The target is the bacterial molybdopterin synthase sulfur carrier subunit.

Target sequence: MPQVTVALPSLLAGIVGGARTLAIEADTLAGALGELVRRYPALKVHLFDESGAFRQHVLCFHNEESTRWLGSLDRPLAAGDAITIMQAVSGGA

Starting nanobody, numbered sequentially along the chain: QVQLVETGGGLVQAGGSLRLSCAASGNISGFIFMGWYRQAPGKQRELVAAIERGGKTKYADSVQGRFTISRDNAKNAVYLQMNSLTPEDTAVYFCNAEELLDRDDFIIYIYWGQGTQVTVSS

A model of the two together, with the target as the first chain:
């Protein structure tokens, strides 16, 4: 299984012991996210809603490509790929 | 804080063309995403077209080949060229942008315009 990095926003890094990046082995994006949550169960409520979709304020990027374009998260990974989790806020104007 | 203002909407006959413009109140060169969404009466807002920081574009299947998104950093503007319009394209079109506010904390600001009406008559 390829090894990829998962980068987390600072607000979530406390859940994983302060680490901002984690090495994860998985064949697909969904697999990497599942392994992340298996390793750190408290992340689940912060990343996903009850249906298993990303929460509205959570953004996920695969090698700087937004995952919102994907029909599913079964996208294959290659070794050295980067997954980045970001948090969105809305401006009032 | 950035404001987005859409212009270029209006009434057009089927088969016609319109160009939407989205003017930003600030520099757009650092935005990671800019895009156009639309919302028809009784439907949920849907993504129509987007352009990423590196120039990569994405289109909804229903507009592929008819719509073209572009950006002009010198004018702080994003455009949507809409050709071969059909009544099914009738909607309010919203400009959207995403700015990386804090690289160290991974915080993104999301901006929305007020929308511009596009009406395509048969």
């Amino acid at each position: 299984m390829p090894q990829v990095t998962v980068a987390l926003p600072s607000l979530l890094a406390g859940i994983v012991g302060g680490a901002r990046t984690l090495a994860i082995e998985a064949d697909t994006l969904a697999g990497a996210l599942g392994e992340l949550v298996r390793r750190y169960p408290a992340l689940k409520v912060h990343l996903f809603d009850e249906s298993g979709a990303f929460r509205q304020h959570v953004l996920c990027f695969h090698n700087e490509e937004s995952t919102r374009w994907l029909g599913s998260l079964d996208r294959p990974l290659a070794a050295g790929d980067a997954i980045t989790i970001m948090q969105a806020v809305s401006g009032g104007a | 804080q950035v404001q987005l203002v859409e212009t270029g909407g209006g009434l057009v006959q089927a088969g016609g063309s319109l160009r939407l413009s989205c003017a930003a109140s600030g520099n757009i060169s650092g935005f990671i995403f800019m895009g156009w969404y639309r919302q028809a009466p009784g439907k949920q807002r849907e993504l129509v077209a987007a352009i990423e920081r590196g120039g990569k574009t994405k289109y909804a299947d229903s507009v592929q080949g008819r719509f073209t998104i572009s950006r002009d950093n010198a004018k702080n503007a994003v455009y949507l060229q809409m050709n071969s319009l059909t009544p099914e394209d009738t909607a309010v079109y919203f400009c959207n942008a995403e700015e990386l506010l804090d690289r160290d904390d991974f915080i993104i600001y999301i901006y929305w315009g007020q929308g511009t009406q596009v009406t395509v008559s048969s």

All structures and binding effects described here come from computation rather than measurement.

## Variant 1: F106Y

Binder Phe106, in CDR3, lies against target Ala7, Leu8, Pro9, Thr84 and Met86, and its backbone hydrogen-bonds to that of Gln87. With F106Y the ranking is essentially unchanged, so the starting sequence remains the working design. Tyrosine keeps the same contacts, suggesting that this mostly nonpolar patch accepts the added hydroxyl but has no use for it.

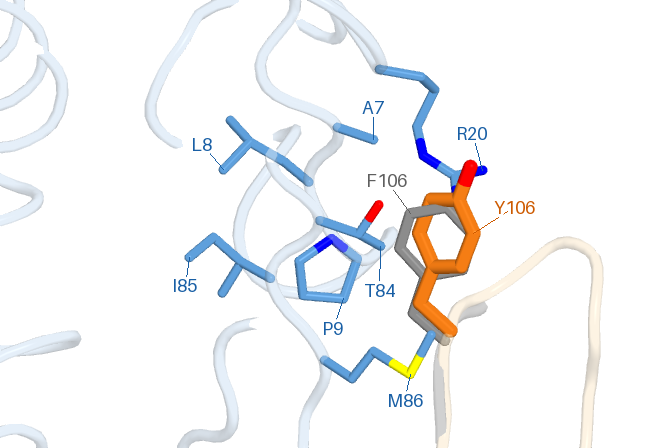
F106Y near target Pro9, Thr84 and Met86, with the old side chain gray, the new one orange and target residues blue. Each close-up shows one of several predicted models, with close polar atoms joined by dashes; the text follows the consensus of the predictions, so the two can differ.

## Variant 2: I32K, D104S, I108T

Binder Ile32, in CDR1, touches target Phe61. In CDR3, Asp104 makes a backbone hydrogen bond to target Arg20, while Ile108 covers target Leu59, Phe61 and Met86 and pairs its backbone with Gln87 and Val89. The variant ranks lower and is dropped. It yields no reliable pose. Placing polar groups against a hydrophobic surface is a plausible cause, though no single substitution can be blamed.

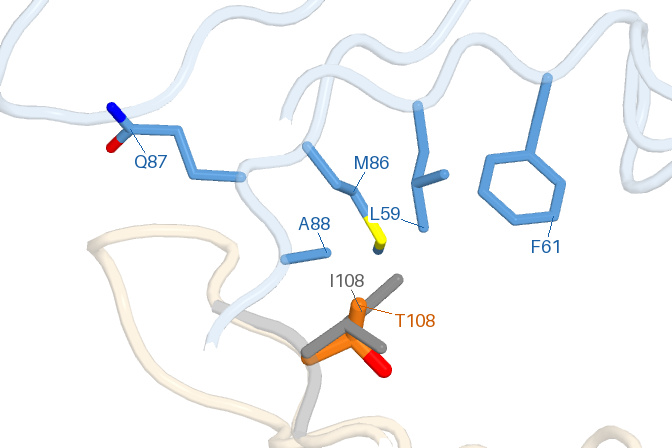
I108T beside target Leu59, Phe61 and Met86.

## Variant 3: K58M, I107Q, I108S

Binder Lys58, in CDR2, rests on target Trp69, Ile107 touches target Val89, and Ile108 meets the Leu59, Phe61 and Met86 patch. Predicted affinity falls, and the working design stands. The complex is too uncertain to inspect, but making two neighboring CDR3 residues polar may remove needed hydrophobic contact.

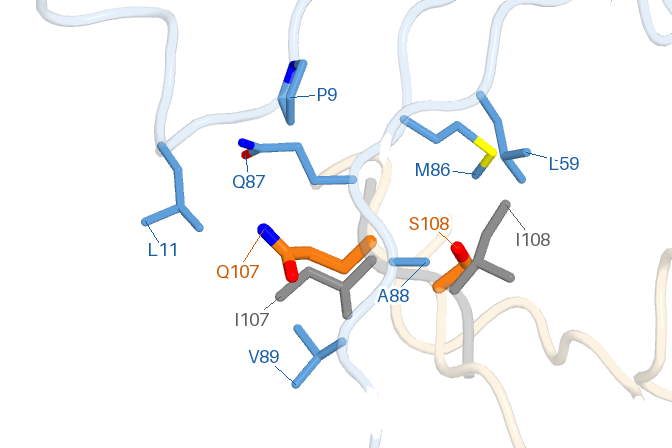
I108S and I107Q with target Leu59, Met86 and Val89.

## Variant 4: G54R, K58R, I108V

Binder Gly54, in CDR2, has no stable contact, Lys58 lies on target Trp69, and Ile108 occupies the hydrophobic patch. This combination comes out ahead in the prediction and becomes the working design.

Arg54 forms a salt bridge with target Glu64. Arg58 forms one with Glu65 and retains Trp69, although it approaches the target's like-charged Arg75. Val108 loses target Phe61 but keeps Leu59, Met86 and the backbone pairing. Charge complementarity with the acidic loop may explain the gain, but the substitutions are not separated.

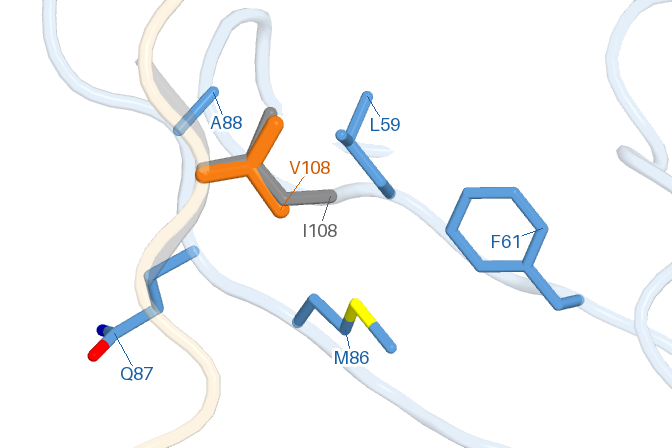
I108V next to target Leu59, Phe61 and Met86.

## Variant 5: F33R, Y59L, F106L

Binder Phe33, in CDR1, contacts target Ser66 and Arg68. Binder Tyr59, in CDR2, only grazes target Trp69, and Phe106 sits in the patch around Pro9. The variant ranks far lower and is set aside. No dependable pose emerges. Arg33 could be repelled by target Arg68, but that is a guess when three residues change together.

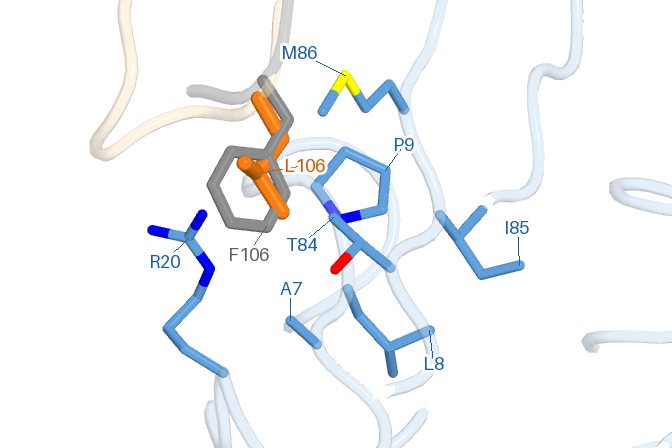
F106L among target Ala7, Pro9, Thr84 and Met86.

## Variant 6: F106V

Binder Phe106 spans the target surface from Ala7, Leu8 and Pro9 to Thr84 and Met86. F106V is expected to reduce affinity sharply and is not kept. Valine holds only Met86 and the backbone bond to Gln87, while binder Leu100 and Asp105 lose their packing against target Met86 and Ser10, respectively. It is probably too short to fill the site.

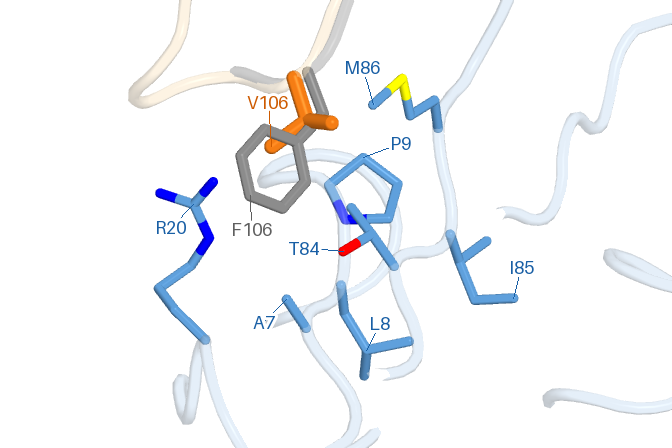
F106V with target Ala7, Leu8, Pro9 and Met86.

## Variant 7: D105W, Y109F, I110S

In CDR3, Asp105 hydrogen-bonds to target Ser10, and Tyr109 lies along target Val89 and Gly91. Ile110 touches target Ala88 and makes backbone bonds to Val89 and Gly91. The variant comes out far behind in the prediction, with no trustworthy pose, and is discarded. Bulk at 105 or lost hydrophobic contact at 110 could each disturb the loop's fit.

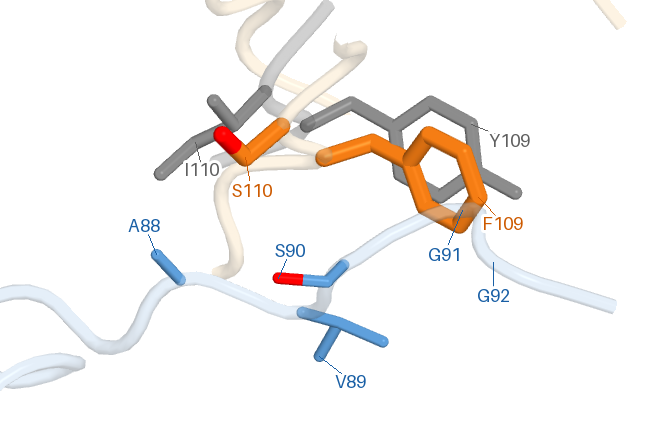
I110S and Y109F along target Ala88 to Gly92.

## Variant 8: E52S, V108I, Y109R

Binder Glu52, in CDR2, touches target Glu65 and hydrogen-bonds to Trp69 and the Ser66 backbone. Val108 contacts target Leu59 and Met86, and Tyr109 contacts Val89 and Gly91. Predicted affinity holds about level, so the working design stays. Ser52 has no lasting partner, whereas Ile108 regains target Phe61 and Arg109 adds Ser90. Gains and losses may cancel.

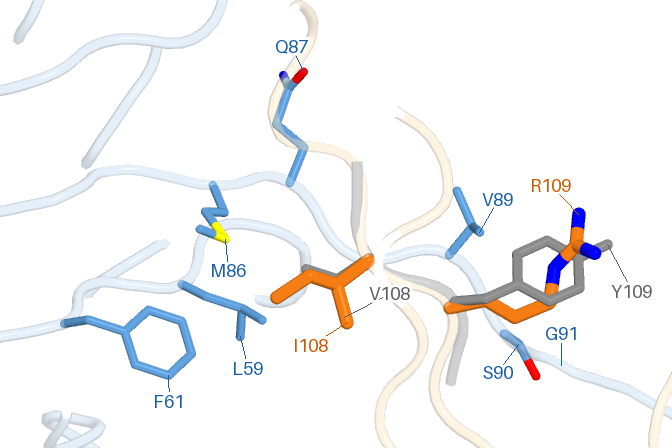
V108I and Y109R with target Leu59, Phe61, Met86 and Val89 to Gly91.

## Variant 9: F106L

Binder Phe106 again starts against target Ala7, Leu8, Pro9, Thr84 and Met86. With F106L alone, predicted affinity rises, and Leu106 enters the working design. Leucine preserves all these contacts, and neighboring Asp105 gains a backbone hydrogen bond to target Ser10.

The site apparently needs more reach than valine offers, but no aromatic ring. The poor showing of variant 5 therefore probably arose from its other substitutions.

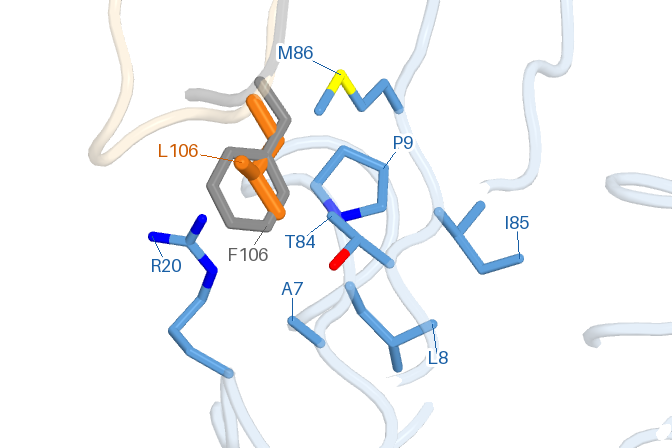
F106L against target Ala7, Leu8, Pro9, Thr84 and Met86.

## Variant 10: E52S, D104Y, Y109M

Binder Glu52 hydrogen-bonds to target Ser66 and Trp69, Asp104 has its backbone bond to Arg20, and Tyr109 touches Val89 and Gly91. The variant ranks lower and is not carried forward. Tyr104 keeps the backbone bond and Met109 adds target Ser90, but Ser52 finds no steady partner and binder Ile110 loses its bond to Gly91. These missing hydrogen bonds may contribute.

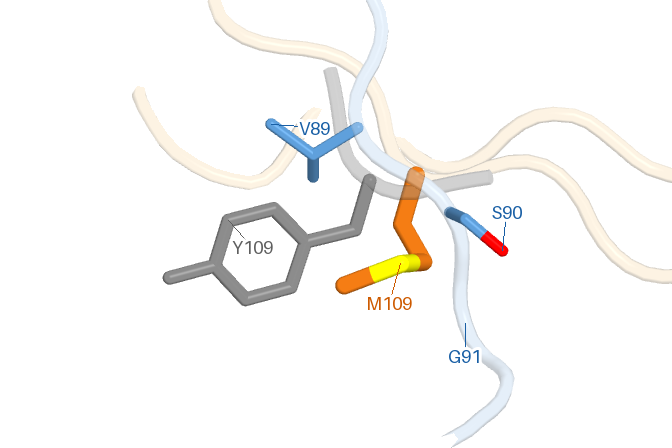
Y109M beside target Val89, Ser90 and Gly91.

## Variant 11: I32L, F33T, E98V

Binder Ile32 contacts target Phe61 and Met86. Phe33 leans on target Arg68, with which Glu98, in CDR3, forms a salt bridge. The ranking hardly moves, and the working design is retained. Leu32 keeps the same partners, Thr33 makes no steady contact, and Val98 reaches target Leu59. That hydrophobic contact may offset the lost salt bridge and Glu52's lost bond to target Trp69.

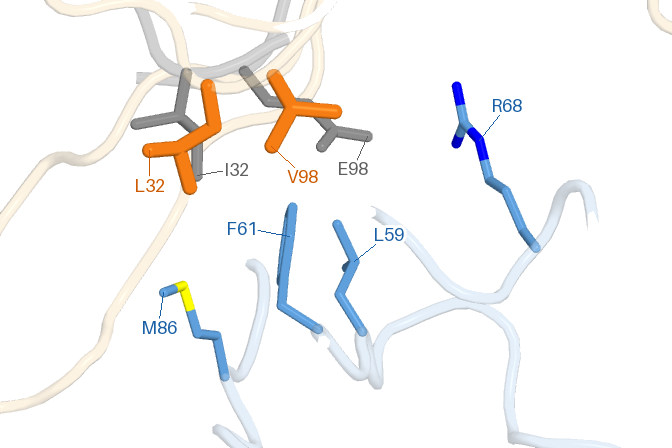
I32L and E98V with target Leu59, Phe61, Arg68 and Met86.

## Variant 12: F33T, E52S, E98V

Binder Phe33 and Glu98 both engage target Arg68, while Glu52 bonds to Ser66 and Trp69. Together these substitutions are expected to enhance affinity greatly, and all three join the working design.

Thr33 now nestles against target Phe61 and Trp69, Ser52 hydrogen-bonds to Glu64, and Val98 meets Leu59. Smaller side chains, with less negative charge near the acidic loop, plausibly permit a closer fit. The effect seems to depend on the combination, since neither E52S in variants 8 and 10 nor F33T with E98V in variant 11 brought a net gain.

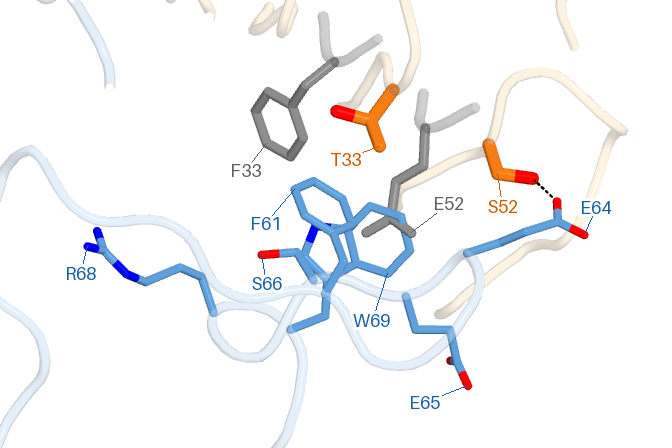
E52S and F33T near target Phe61, Glu64 and Trp69.

## Variant 13: V108L, I110L

Binder Val108 touches target Leu59, Met86 and Ala88 while pairing with the Gln87 and Val89 backbone. Ile110 touches target Leu59 and Ala88. Predicted affinity falls steeply, and the pair is rejected. There is no credible pose to examine. Valine and isoleucine branch at the beta carbon and favor extended strands, so leucine may support the backbone pairing less well, or simply fit poorly.

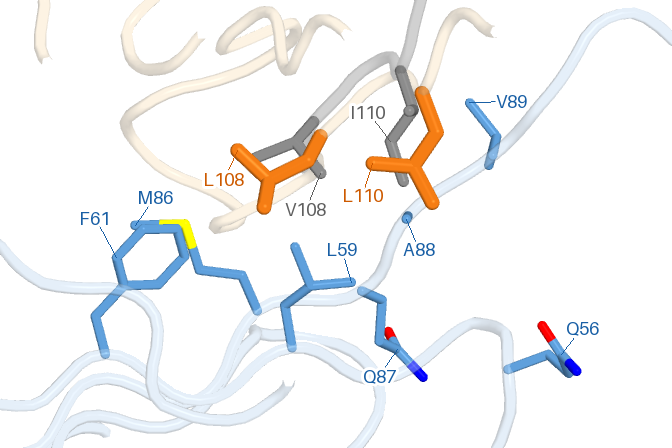
V108L and I110L with target Leu59, Met86 and Ala88.

## Variant 14: R58V

Binder Arg58 forms a salt bridge with target Glu65, touches Trp69 and Leu70, and lies near Arg75. R58V ranks about level, so arginine stays. Valine keeps only Trp69. Losing the salt bridge may be balanced by relief from repulsion with Arg75.

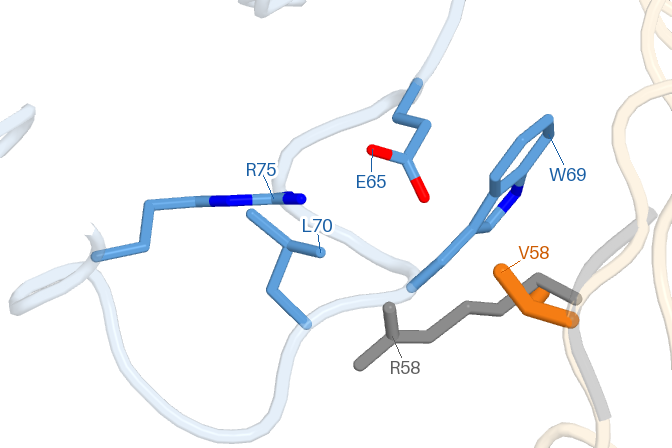
R58V among target Glu65, Trp69, Leu70 and Arg75.

## Variant 15: I28T, Y109R

Binder Ile28, in CDR1, has no persistent target contact, and Tyr109 lies against target Val89 and Ser90. The variant ranks higher and becomes the working design. Thr28 likewise stays off the target, and Arg109 keeps only Val89. The contacts do not explain the gain, and neither substitution can take sole credit.

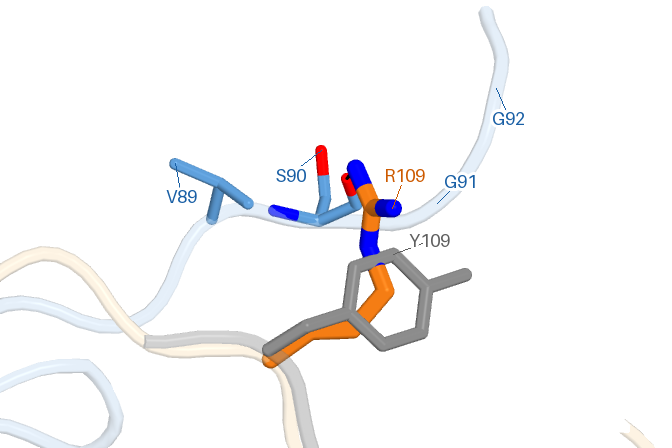
Y109R along target Val89 to Gly92.

## Variant 16: A50G, I107Y

Binder Ala50, in CDR2, sits against target Trp69, and Ile107 against Val89. Predicted affinity is little changed, and neither substitution is adopted. Tyr107 adds contact with target Gln87 and a hydrogen bond to Ser10. Gly50, however, scarcely reaches Trp69, and binder Thr33 loses target Phe61, so the effects may offset each other.

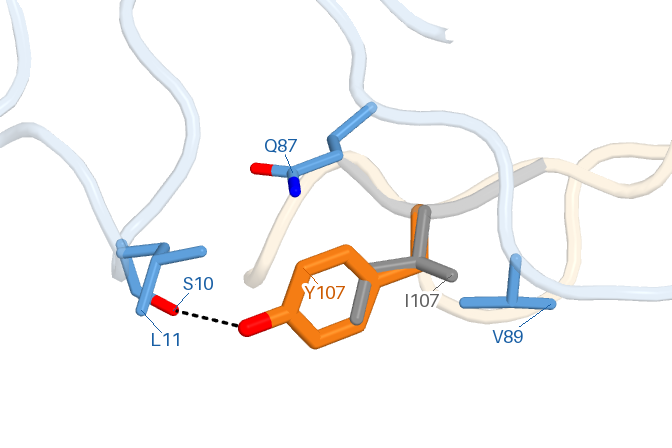
I107Y with target Ser10, Gln87 and Val89.

## Variant 17: S52N, R54N, I107F

Binder Ser52 hydrogen-bonds to target Glu64, Arg54 lies against that same glutamate, and Ile107 touches Val89. The prediction puts this variant far behind, and it is dropped. Asn52 only brushes target Glu64 and Trp69, Asn54 hydrogen-bonds to Glu64, and Phe107 adds Leu11 and Gln87. Despite the new contacts, losing the small serine or the positive charge beside Glu64 may be costly.

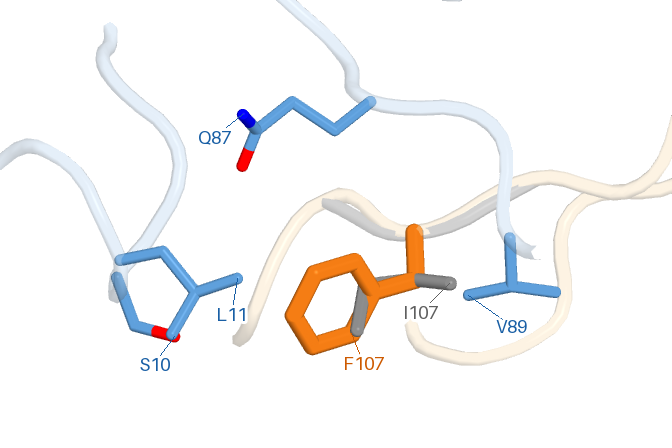
I107F near target Leu11, Gln87 and Val89.

## Variant 18: T33F

Binder Thr33 contacts target Phe61 and Trp69, and T33F restores the starting residue. The variant ranks much lower, so threonine stays. Phenylalanine touches both aromatics and Glu64, but binder Ile32 loses target Phe61 and Lys56 loses Glu64. The ring probably crowds its neighbors away. This single substitution shows that Thr33 matters in the present design.

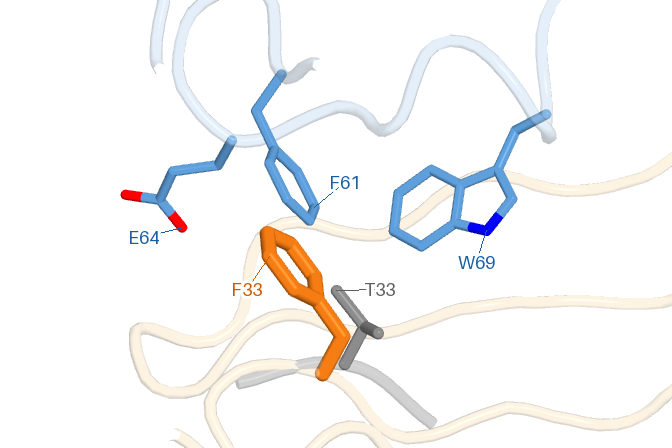
T33F beside target Phe61, Glu64 and Trp69.

## Variant 19: A50D

Binder Ala50 rests its methyl group on target Trp69. A50D is expected to reduce affinity substantially and is not kept. Aspartate only skims target Ser66, while binder Thr33 loses Phe61 and Trp69, and Lys56 loses Glu64. Since glycine was tolerated in variant 16, the likely problem is a larger, charged group in a snug nonpolar spot.

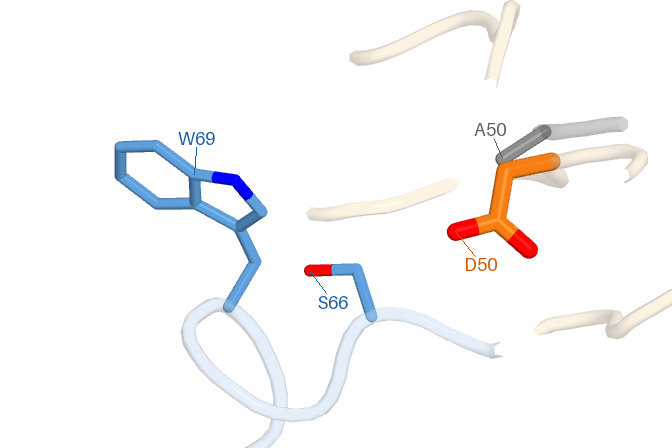
A50D with target Ser66 and Trp69.

## The resulting design

The best design overall is variant 15, which carries I28T, F33T, E52S, G54R, K58R, E98V, F106L, I108V and Y109R. It ranks far above the start, and its interface is predicted with confidence.

Final sequence: QVQLVETGGGLVQAGGSLRLSCAASGNTSGFITMGWYRQAPGKQRELVAAISRRGKTRYADSVQGRFTISRDNAKNAVYLQMNSLTPEDTAVYFCNAVELLDRDDLIVRIYWGQGTQVTVSS

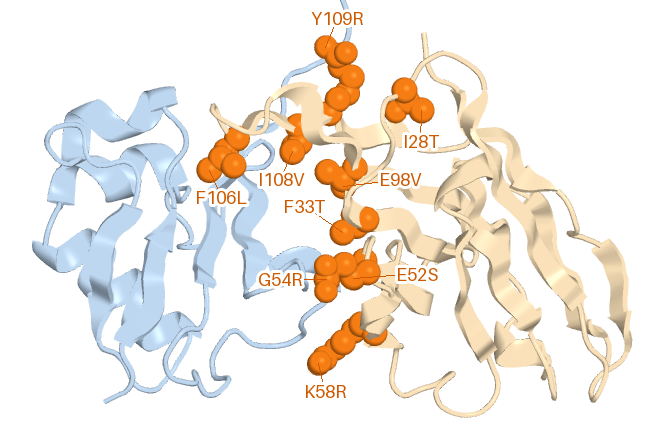
The whole final complex, with the target pale blue, the binder pale orange and side chains that differ from the start as orange spheres.

The predictions favor a CDR3 that pairs its backbone with target Gln87 and Val89 and presents well-sized hydrophobic side chains. Binder position 106 does best with leucine against target Pro9 and Met86, and accepts aromatics, but valine appears too short. Valine or isoleucine suits 108, with Val98 and Ile110 also covering target Leu59. Variants with polar residues or leucine at 108 or 110 fare poorly, though always alongside other changes.

Around target Phe61 and Trp69, the predictions favor small binder residues, Thr33 and Ala50, next to a hydrophobic Ile32. Target Glu64 and Glu65 are well served by binder Ser52 and nearby positive side chains at 54 and 56, while the charge at 58 appears dispensable. The clearest things to avoid in this design are a bulky ring at 33, an acid at 50 and an undersized side chain at 106.